Scientist: The target is restriction endonuclease subunit S from Mycobacteriaceae: MGKLKLFRGKVISKLDIAASPGAYPIYSSSVHNHGLFGTYGRYMFDEELITWSVDGGGHFFYRPRHKFSVTNVCGYMRVLSNSISVPFLAYQLQALHSQLHFDYTLKAHPSVIRGAYHVRLPAIGEQQAIATALGDIDTEIGALKTRLLKACAIKAGMMQQLLTGRTRLPVEAAS

The starting design is a 76-residue minibinder: MKKAKLIKVDEDGNPVGFTYNAKSVSYDEKTGKAKVIYEDGEEDEYDSSDGGIKKKDGKLYLLYDIDAYLEVEFLD

The predicted pose of the binder on its target:
Amino acid sequence: MGKLKLFRGKVISKLDIAASPGAYPIYSSSVHNHGLFGTYGRYMFDEELITWSVDGGGHFFYRPRHKFSVTNVCGYMRVLSNSISVPFLAYQLQALHSQLHFDYTLKAHPSVIRGAYHVRLPAIGEQQAIATALGDIDTEIGALKTRLLKACAIKAGMMQQLLTGRTRLPVEAAS
Amino acid sequence: MKKAKLIKVDEDGNPVGFTYNAKSVSYDEKTGKAKVIYEDGEEDEYDSSDGGIKKKDGKLYLLYDIDAYLEVEFLD
């Protein structure tokens, strides 16, 4: 795949983060929170990329253009062709990953990724249509997760108020 | 060139994950830099000046993902 360039991120230490506080994301090998590990005041990229976990289960993430960094246990893929939809490719790579029995005692370095994943690319219009459909579903899933978290926080706050005796329910609301 | 195991440990030194094999690990005390070469030819570089390397009790630790380390156990 001469149109896809694969690399790894760089060592980013607690000293680096403390020296430049800020809000630019740092992505890592974690599969939680879409790989977001933290933030600081420097960035490596301001471009559209795909990232993947070198040792964290091989999850592939679409990164729309924004300012961010990745650690050395996170790979990134730069797409050099206008005939390839980056979000489509990210979905295809994640789907292929879910089908593989990947050996996590080996790091998922760029050479392992090239050898293990064989992508098939329909015409760009079909790629875009598929990526849009999947993206819309992911947006809906995200909205549902946000509602769930908010409901859980409201419940926790009610438990704090009601079970400590700070607040009482109105009698008609309790019936 | 020294083969090694790289044992993932937390900040307290407790094993917390996978162990990886390195084809070689070298550390240059003059420059404070370390290099890991894997069997597939990929390399990682570390620098003590930015917190990428820690030495404790005669053991070498390489930064893993900000808040963990790889403890280097050299093999014959």

How does it sit?

Colleague: The structures and binding outcomes here are all computed, and none has been measured. The binder's Glu42 and Asp44, on strand 4, form salt bridges with target Arg8. Its Tyr20, Tyr38 and Tyr64 lie against a target patch comprising Asp55, Val73, Lys107 and His109. Binder Asp65 hydrogen-bonds to target Ser28, Ser29 and Thr71, while the following loop covers target Phe37.

Scientist: What does Y20W do?

Colleague: Binder Tyr20, on strand 2, hydrogen-bonds to target Asp55 and rests against it and Lys107. The edit is predicted to strengthen binding, so this becomes the reference, the design that edits build on. Tryptophan loses that hydrogen bond but keeps the packing, which its broader ring may suit. Binder Asp44 also gains a hydrogen bond to target Asn72.

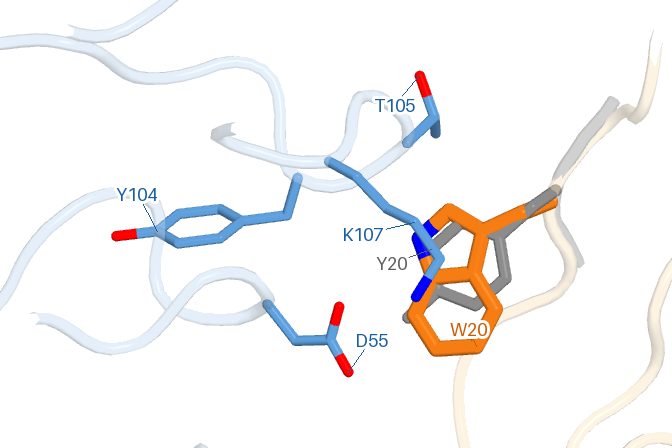
Y20W, with the old side chain gray, the new one orange, and target Asp55, Tyr104, Thr105 and Lys107 blue. The close-ups each come from a single predicted structure, whose polar contacts are dashed; a bond that most other predictions lack is treated as absent in the text.

Scientist: What about F18M, E42A and D67A together?

Colleague: Binder Phe18 touches target Tyr104, binder Glu42 meets target Arg8, His109 and Pro110, and binder Asp67 leans on target Phe37. The combination is predicted to weaken binding and is dropped. Methionine shifts to target Asp55, binder Ala42 retains only target His109, and binder Ala67 makes little contact. The lost salt bridge may matter, but no edit is isolated.

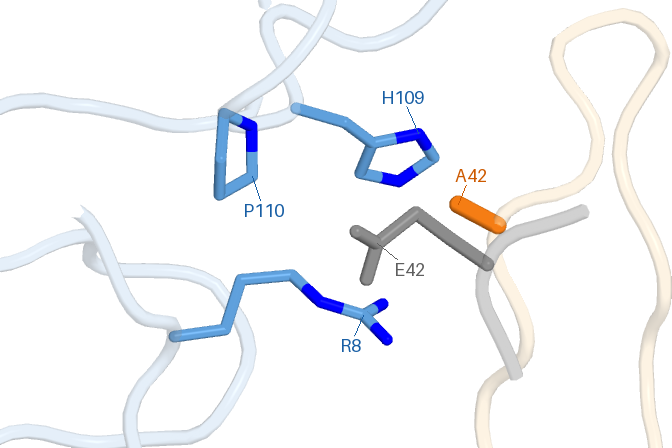
E42A beside target Arg8, His109 and Pro110.

Scientist: And W20Y, E42D and Y46L?

Colleague: Binder Trp20 covers target Asp55 and Lys107, binder Glu42 pairs with target Arg8, and binder Tyr46, on strand 4, touches target Val11. These edits are predicted to destabilize the complex, so the reference stands. Tyrosine regains its hydrogen bond and aspartate keeps the salt bridge, but leucine only grazes the valine. Reduced packing could be responsible.

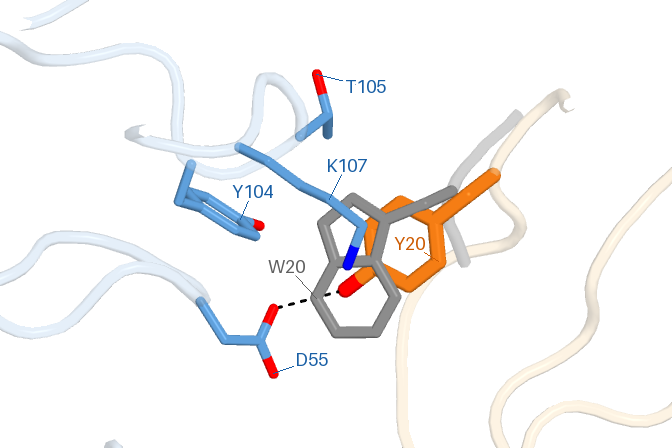
W20Y near target Asp55 and Lys107.

Scientist: How do W20F, E42Y and E43D fare?

Colleague: Binder Trp20 and Glu42 start with those same contacts, and binder Glu43 makes a backbone hydrogen bond to target Arg8. This trial is predicted to weaken binding greatly and is discarded. The binder cannot be placed reliably, so there are no contacts to explain why.

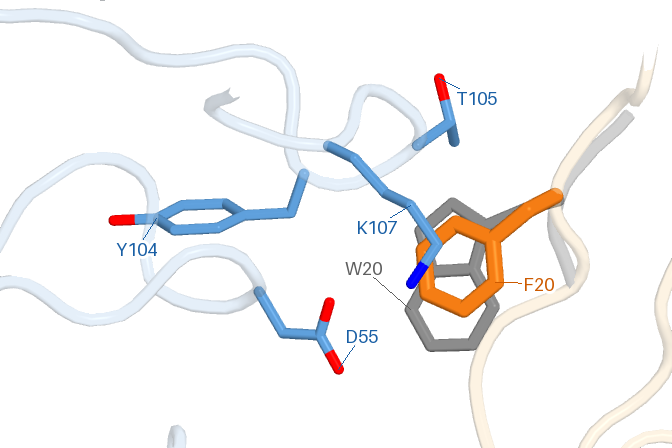
W20F with target Asp55, Tyr104, Thr105 and Lys107.

Scientist: What happens with Y64F?

Colleague: Binder Tyr64, on strand 6, lies against target Val73 and Asp55, hydrogen-bonding to the latter. Removing its hydroxyl is predicted to destabilize the complex, so tyrosine stays. Phenylalanine keeps the packing but offers the acid no polar partner, a plausible cost. Binder Glu42 also loses its salt bridge.

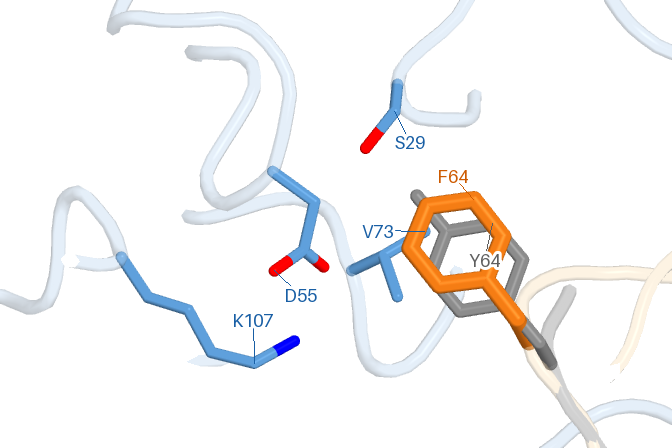
Y64F among target Ser29, Asp55, Val73 and Lys107.

Scientist: And F18W?

Colleague: Binder Phe18, on strand 2, contacts target Tyr104. Predicted binding is about the same, and the reference holds. Tryptophan finds no lasting contact, suggesting that this packing contributes little.

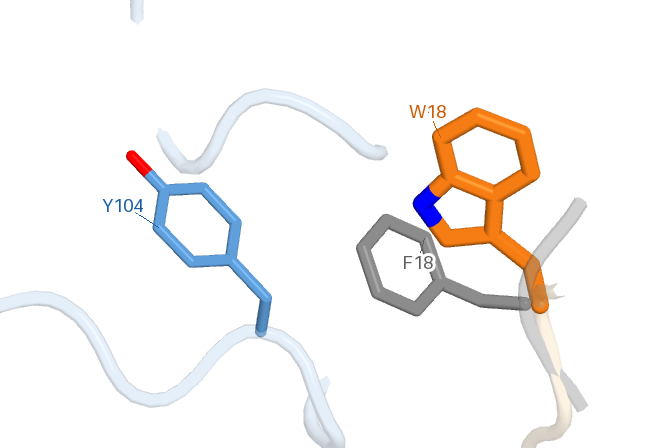
F18W with target Tyr104.

Scientist: What does Y38N change?

Colleague: Binder Tyr38, on strand 3, rests on target Lys107 and His109. Asparagine is predicted to weaken binding and is not kept. It reaches only the histidine, and the binder's Glu42 and Glu43 lose their bonds to target Arg8. The ring probably helps seat this part of the sheet.

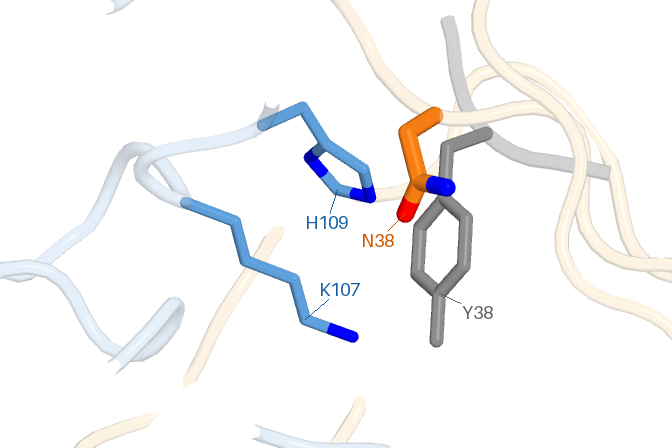
Y38N beside target Lys107 and His109.

Scientist: How about Y64L?

Colleague: This replaces the binder tyrosine that meets target Asp55 and Val73. The edit is predicted to destabilize the complex, leaving the reference unchanged. Leucine touches only the valine, so the missing polar interaction may again be the cost.

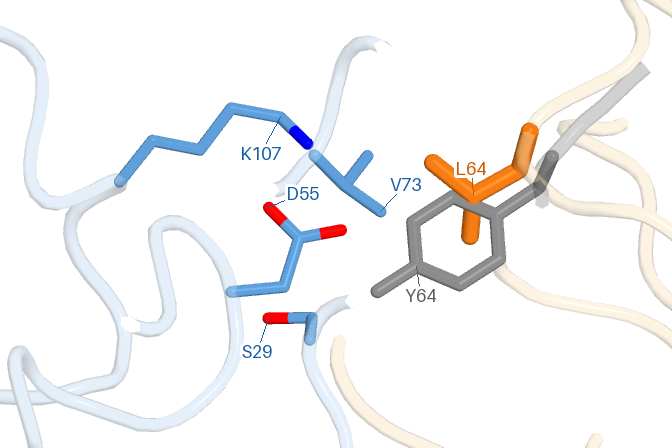
Y64L near target Asp55 and Val73.

Scientist: And Y64D?

Colleague: It replaces the same tyrosine, with its hydrogen bond to target Asp55 and packing against Val73. Aspartate is predicted to strengthen binding greatly, giving a new reference. It forms a salt bridge with target Lys107, while binder Lys8 gains one with target Asp55. These pairs apparently outweigh both the lost packing and the new acid's closeness to target Asp55.

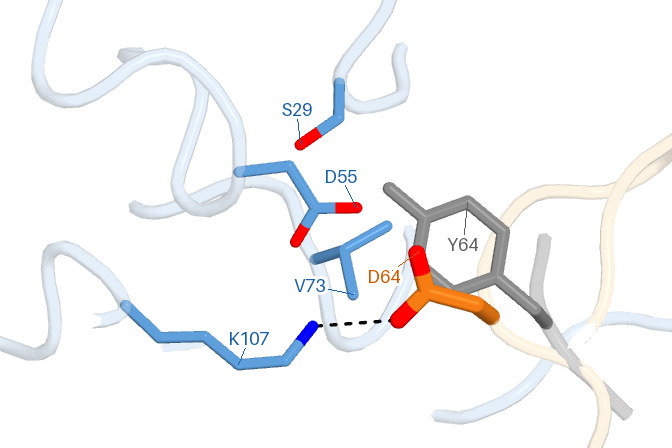
Y64D among target Ser29, Asp55, Val73 and Lys107.

Scientist: What comes of E42M?

Colleague: Binder Glu42 pairs with target Arg8 and touches His109. Methionine is predicted to weaken binding, so it is set aside. It preserves the histidine contact but cannot form the salt bridge, which suggests that charge matters here.

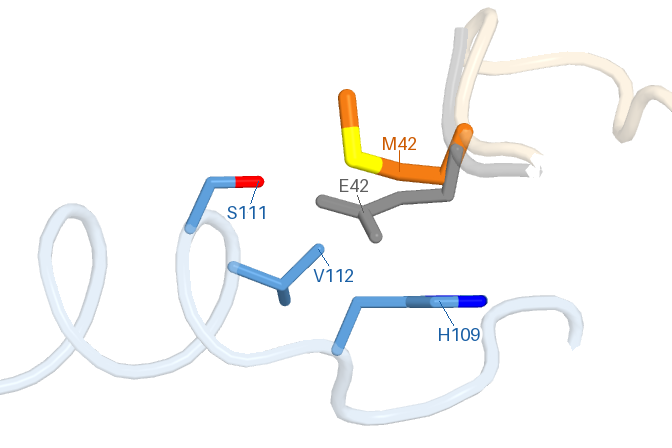
E42M, with the old binder laid onto the new pose, near target His109, Ser111 and Val112.

Scientist: What about E42D, Y46L and G52A?

Colleague: Binder Glu42 meets target Arg8 and His109, binder Tyr46 touches target Val11, and the binder's loop residue Gly52 has no steady partner. Together the edits are predicted to stabilize the complex, and all enter the reference. Aspartate keeps both contacts, leucine leaves the valine, and alanine brushes it. Binder Asp40 and Asp65 gain packing against target Val112 and Val73, respectively, perhaps reflecting better seating. E42D and Y46L also appeared in a losing combination on an earlier reference, so context seems to matter, and no single edit earns the credit.

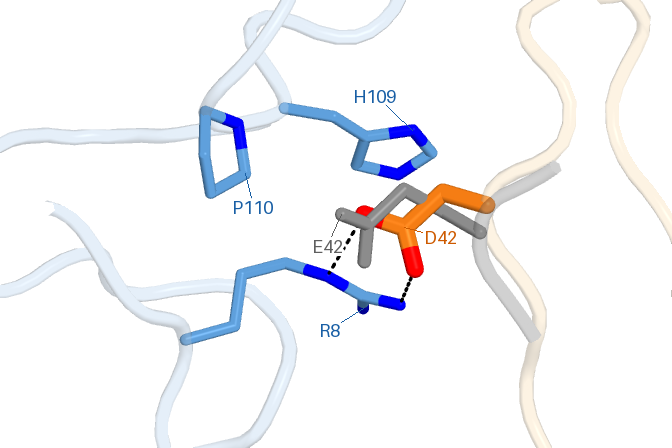
E42D beside target Arg8, His109 and Pro110.

Scientist: And G51A, L63A and D67E?

Colleague: The binder's Gly51 skims target Leu15, its Leu63 rests on target Ser13, and its Asp67 on target Phe37. This set is predicted to weaken binding and is dropped. Glutamate keeps the phenylalanine contact, but neither alanine engages, and binder Asp50 loses its backbone hydrogen bond to target Ser13. Loosening around that serine is one possible cause.

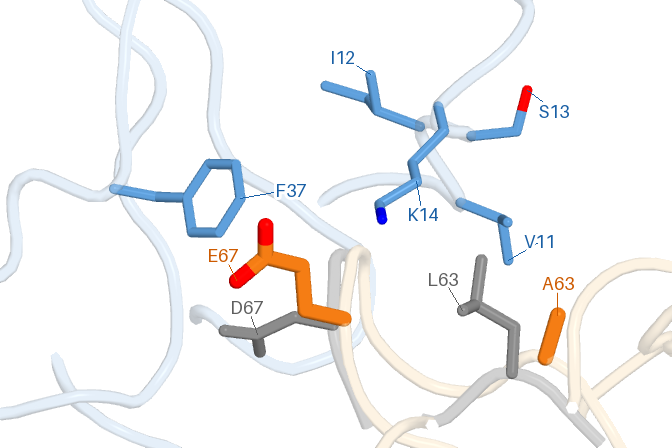
D67E and L63A with target Val11, Ile12, Ser13, Lys14 and Phe37.

Scientist: What does S48A do?

Colleague: Binder Ser48 sits in a loop without a steady target contact. Predicted binding is essentially unchanged, so serine stays. Alanine has no partner either, which probably explains it.

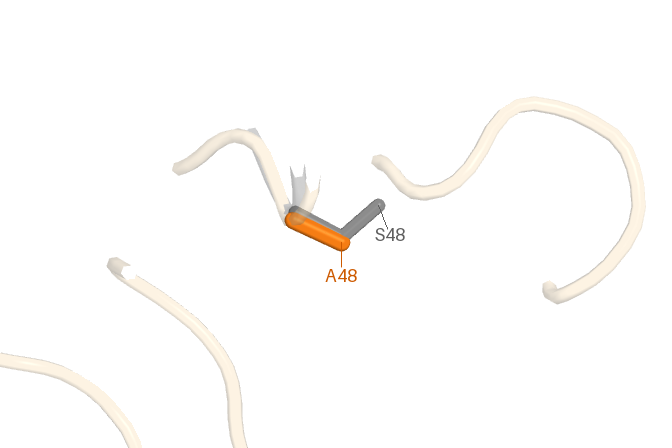
S48A, with no target residue close enough to draw.

Scientist: How does A52W fare?

Colleague: Binder Ala52 lightly touches target Val11. Tryptophan is predicted to destabilize the complex, and alanine remains. The ring packs against the valine, but the binder's hydrogen bonds to target Tyr104, Asn72 and Ser13 disappear. Its bulk may shift the binder.

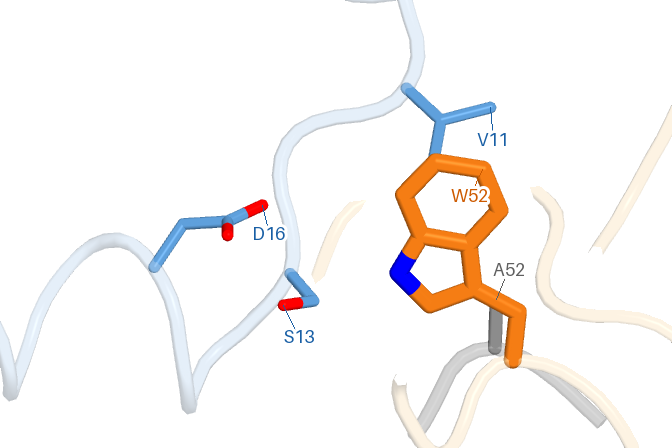
A52W near target Val11, Ser13 and Asp16.

Scientist: And E45K?

Colleague: Binder Glu45, on strand 4, only grazes target Val11. Reversing its charge leaves predicted binding about level, and the edit is not adopted. Lysine makes the same marginal contact, so this charge seems unimportant.

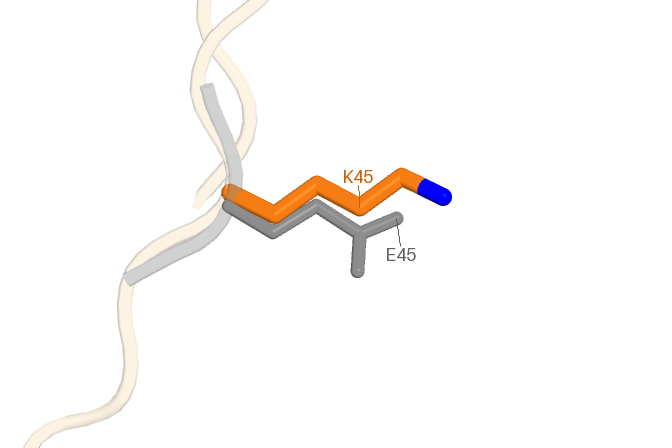
E45K, with no target residue near enough to show.

Scientist: What about D64Y?

Colleague: Binder Asp64 pairs with target Lys107, close to target Asp55. Restoring tyrosine is predicted to weaken binding greatly, so aspartate stays. The ring recovers its hydrogen bond and packing but loses the salt bridge, supporting the inference that charge pairing is worth more here.

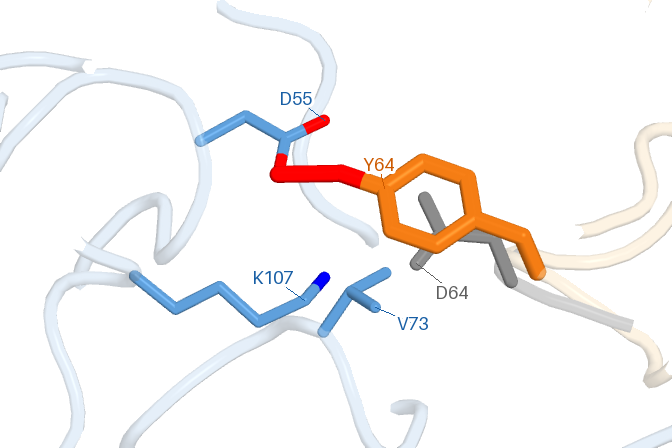
D64Y beside target Asp55, Val73 and Lys107.

Scientist: Which design is best overall?

Colleague: The one carrying Y20W, E42D, Y46L, G52A and Y64D. Its interface is confidently modelled, and the edits together are predicted to strengthen binding greatly over the start. Its sequence is: MKKAKLIKVDEDGNPVGFTWNAKSVSYDEKTGKAKVIYEDGDEDELDSSDGAIKKKDGKLYLLDDIDAYLEVEFLD

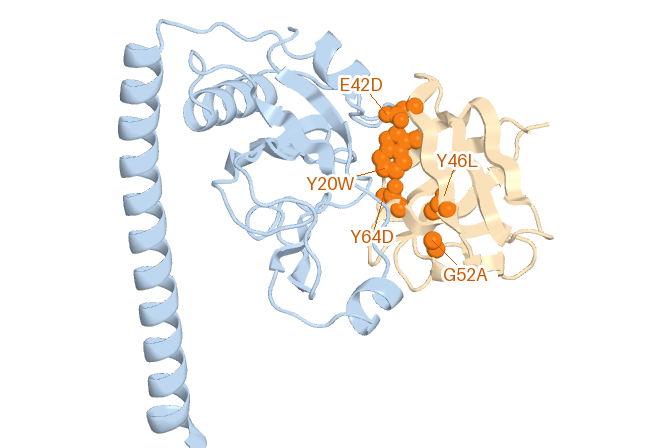
The whole final complex, with the target pale blue, the binder pale orange, and side chains that differ from the start as orange spheres.

Scientist: What does this target want from a binder?

Colleague: The predictions favor complementary charges: binder Asp64 facing target Lys107, binder Lys8 facing target Asp55, and acids at binder positions 42 and 44 facing target Arg8. They also favor aromatic packing, with binder Trp20 along the target's Tyr104 to Lys107 loop, where it hydrogen-bonds to the backbone, and binder Tyr38 across target Lys107 and His109. Binder Asp65 and Ile66 add polar and hydrophobic contacts, though no edit tests them.

The substitutions tried alone at binder positions 18, 45 and 48 are tolerated. The predictions disfavor tyrosine, phenylalanine or leucine at binder position 64, losing the acid at 42, trading the ring at 38 for asparagine, and putting tryptophan's bulk at 52.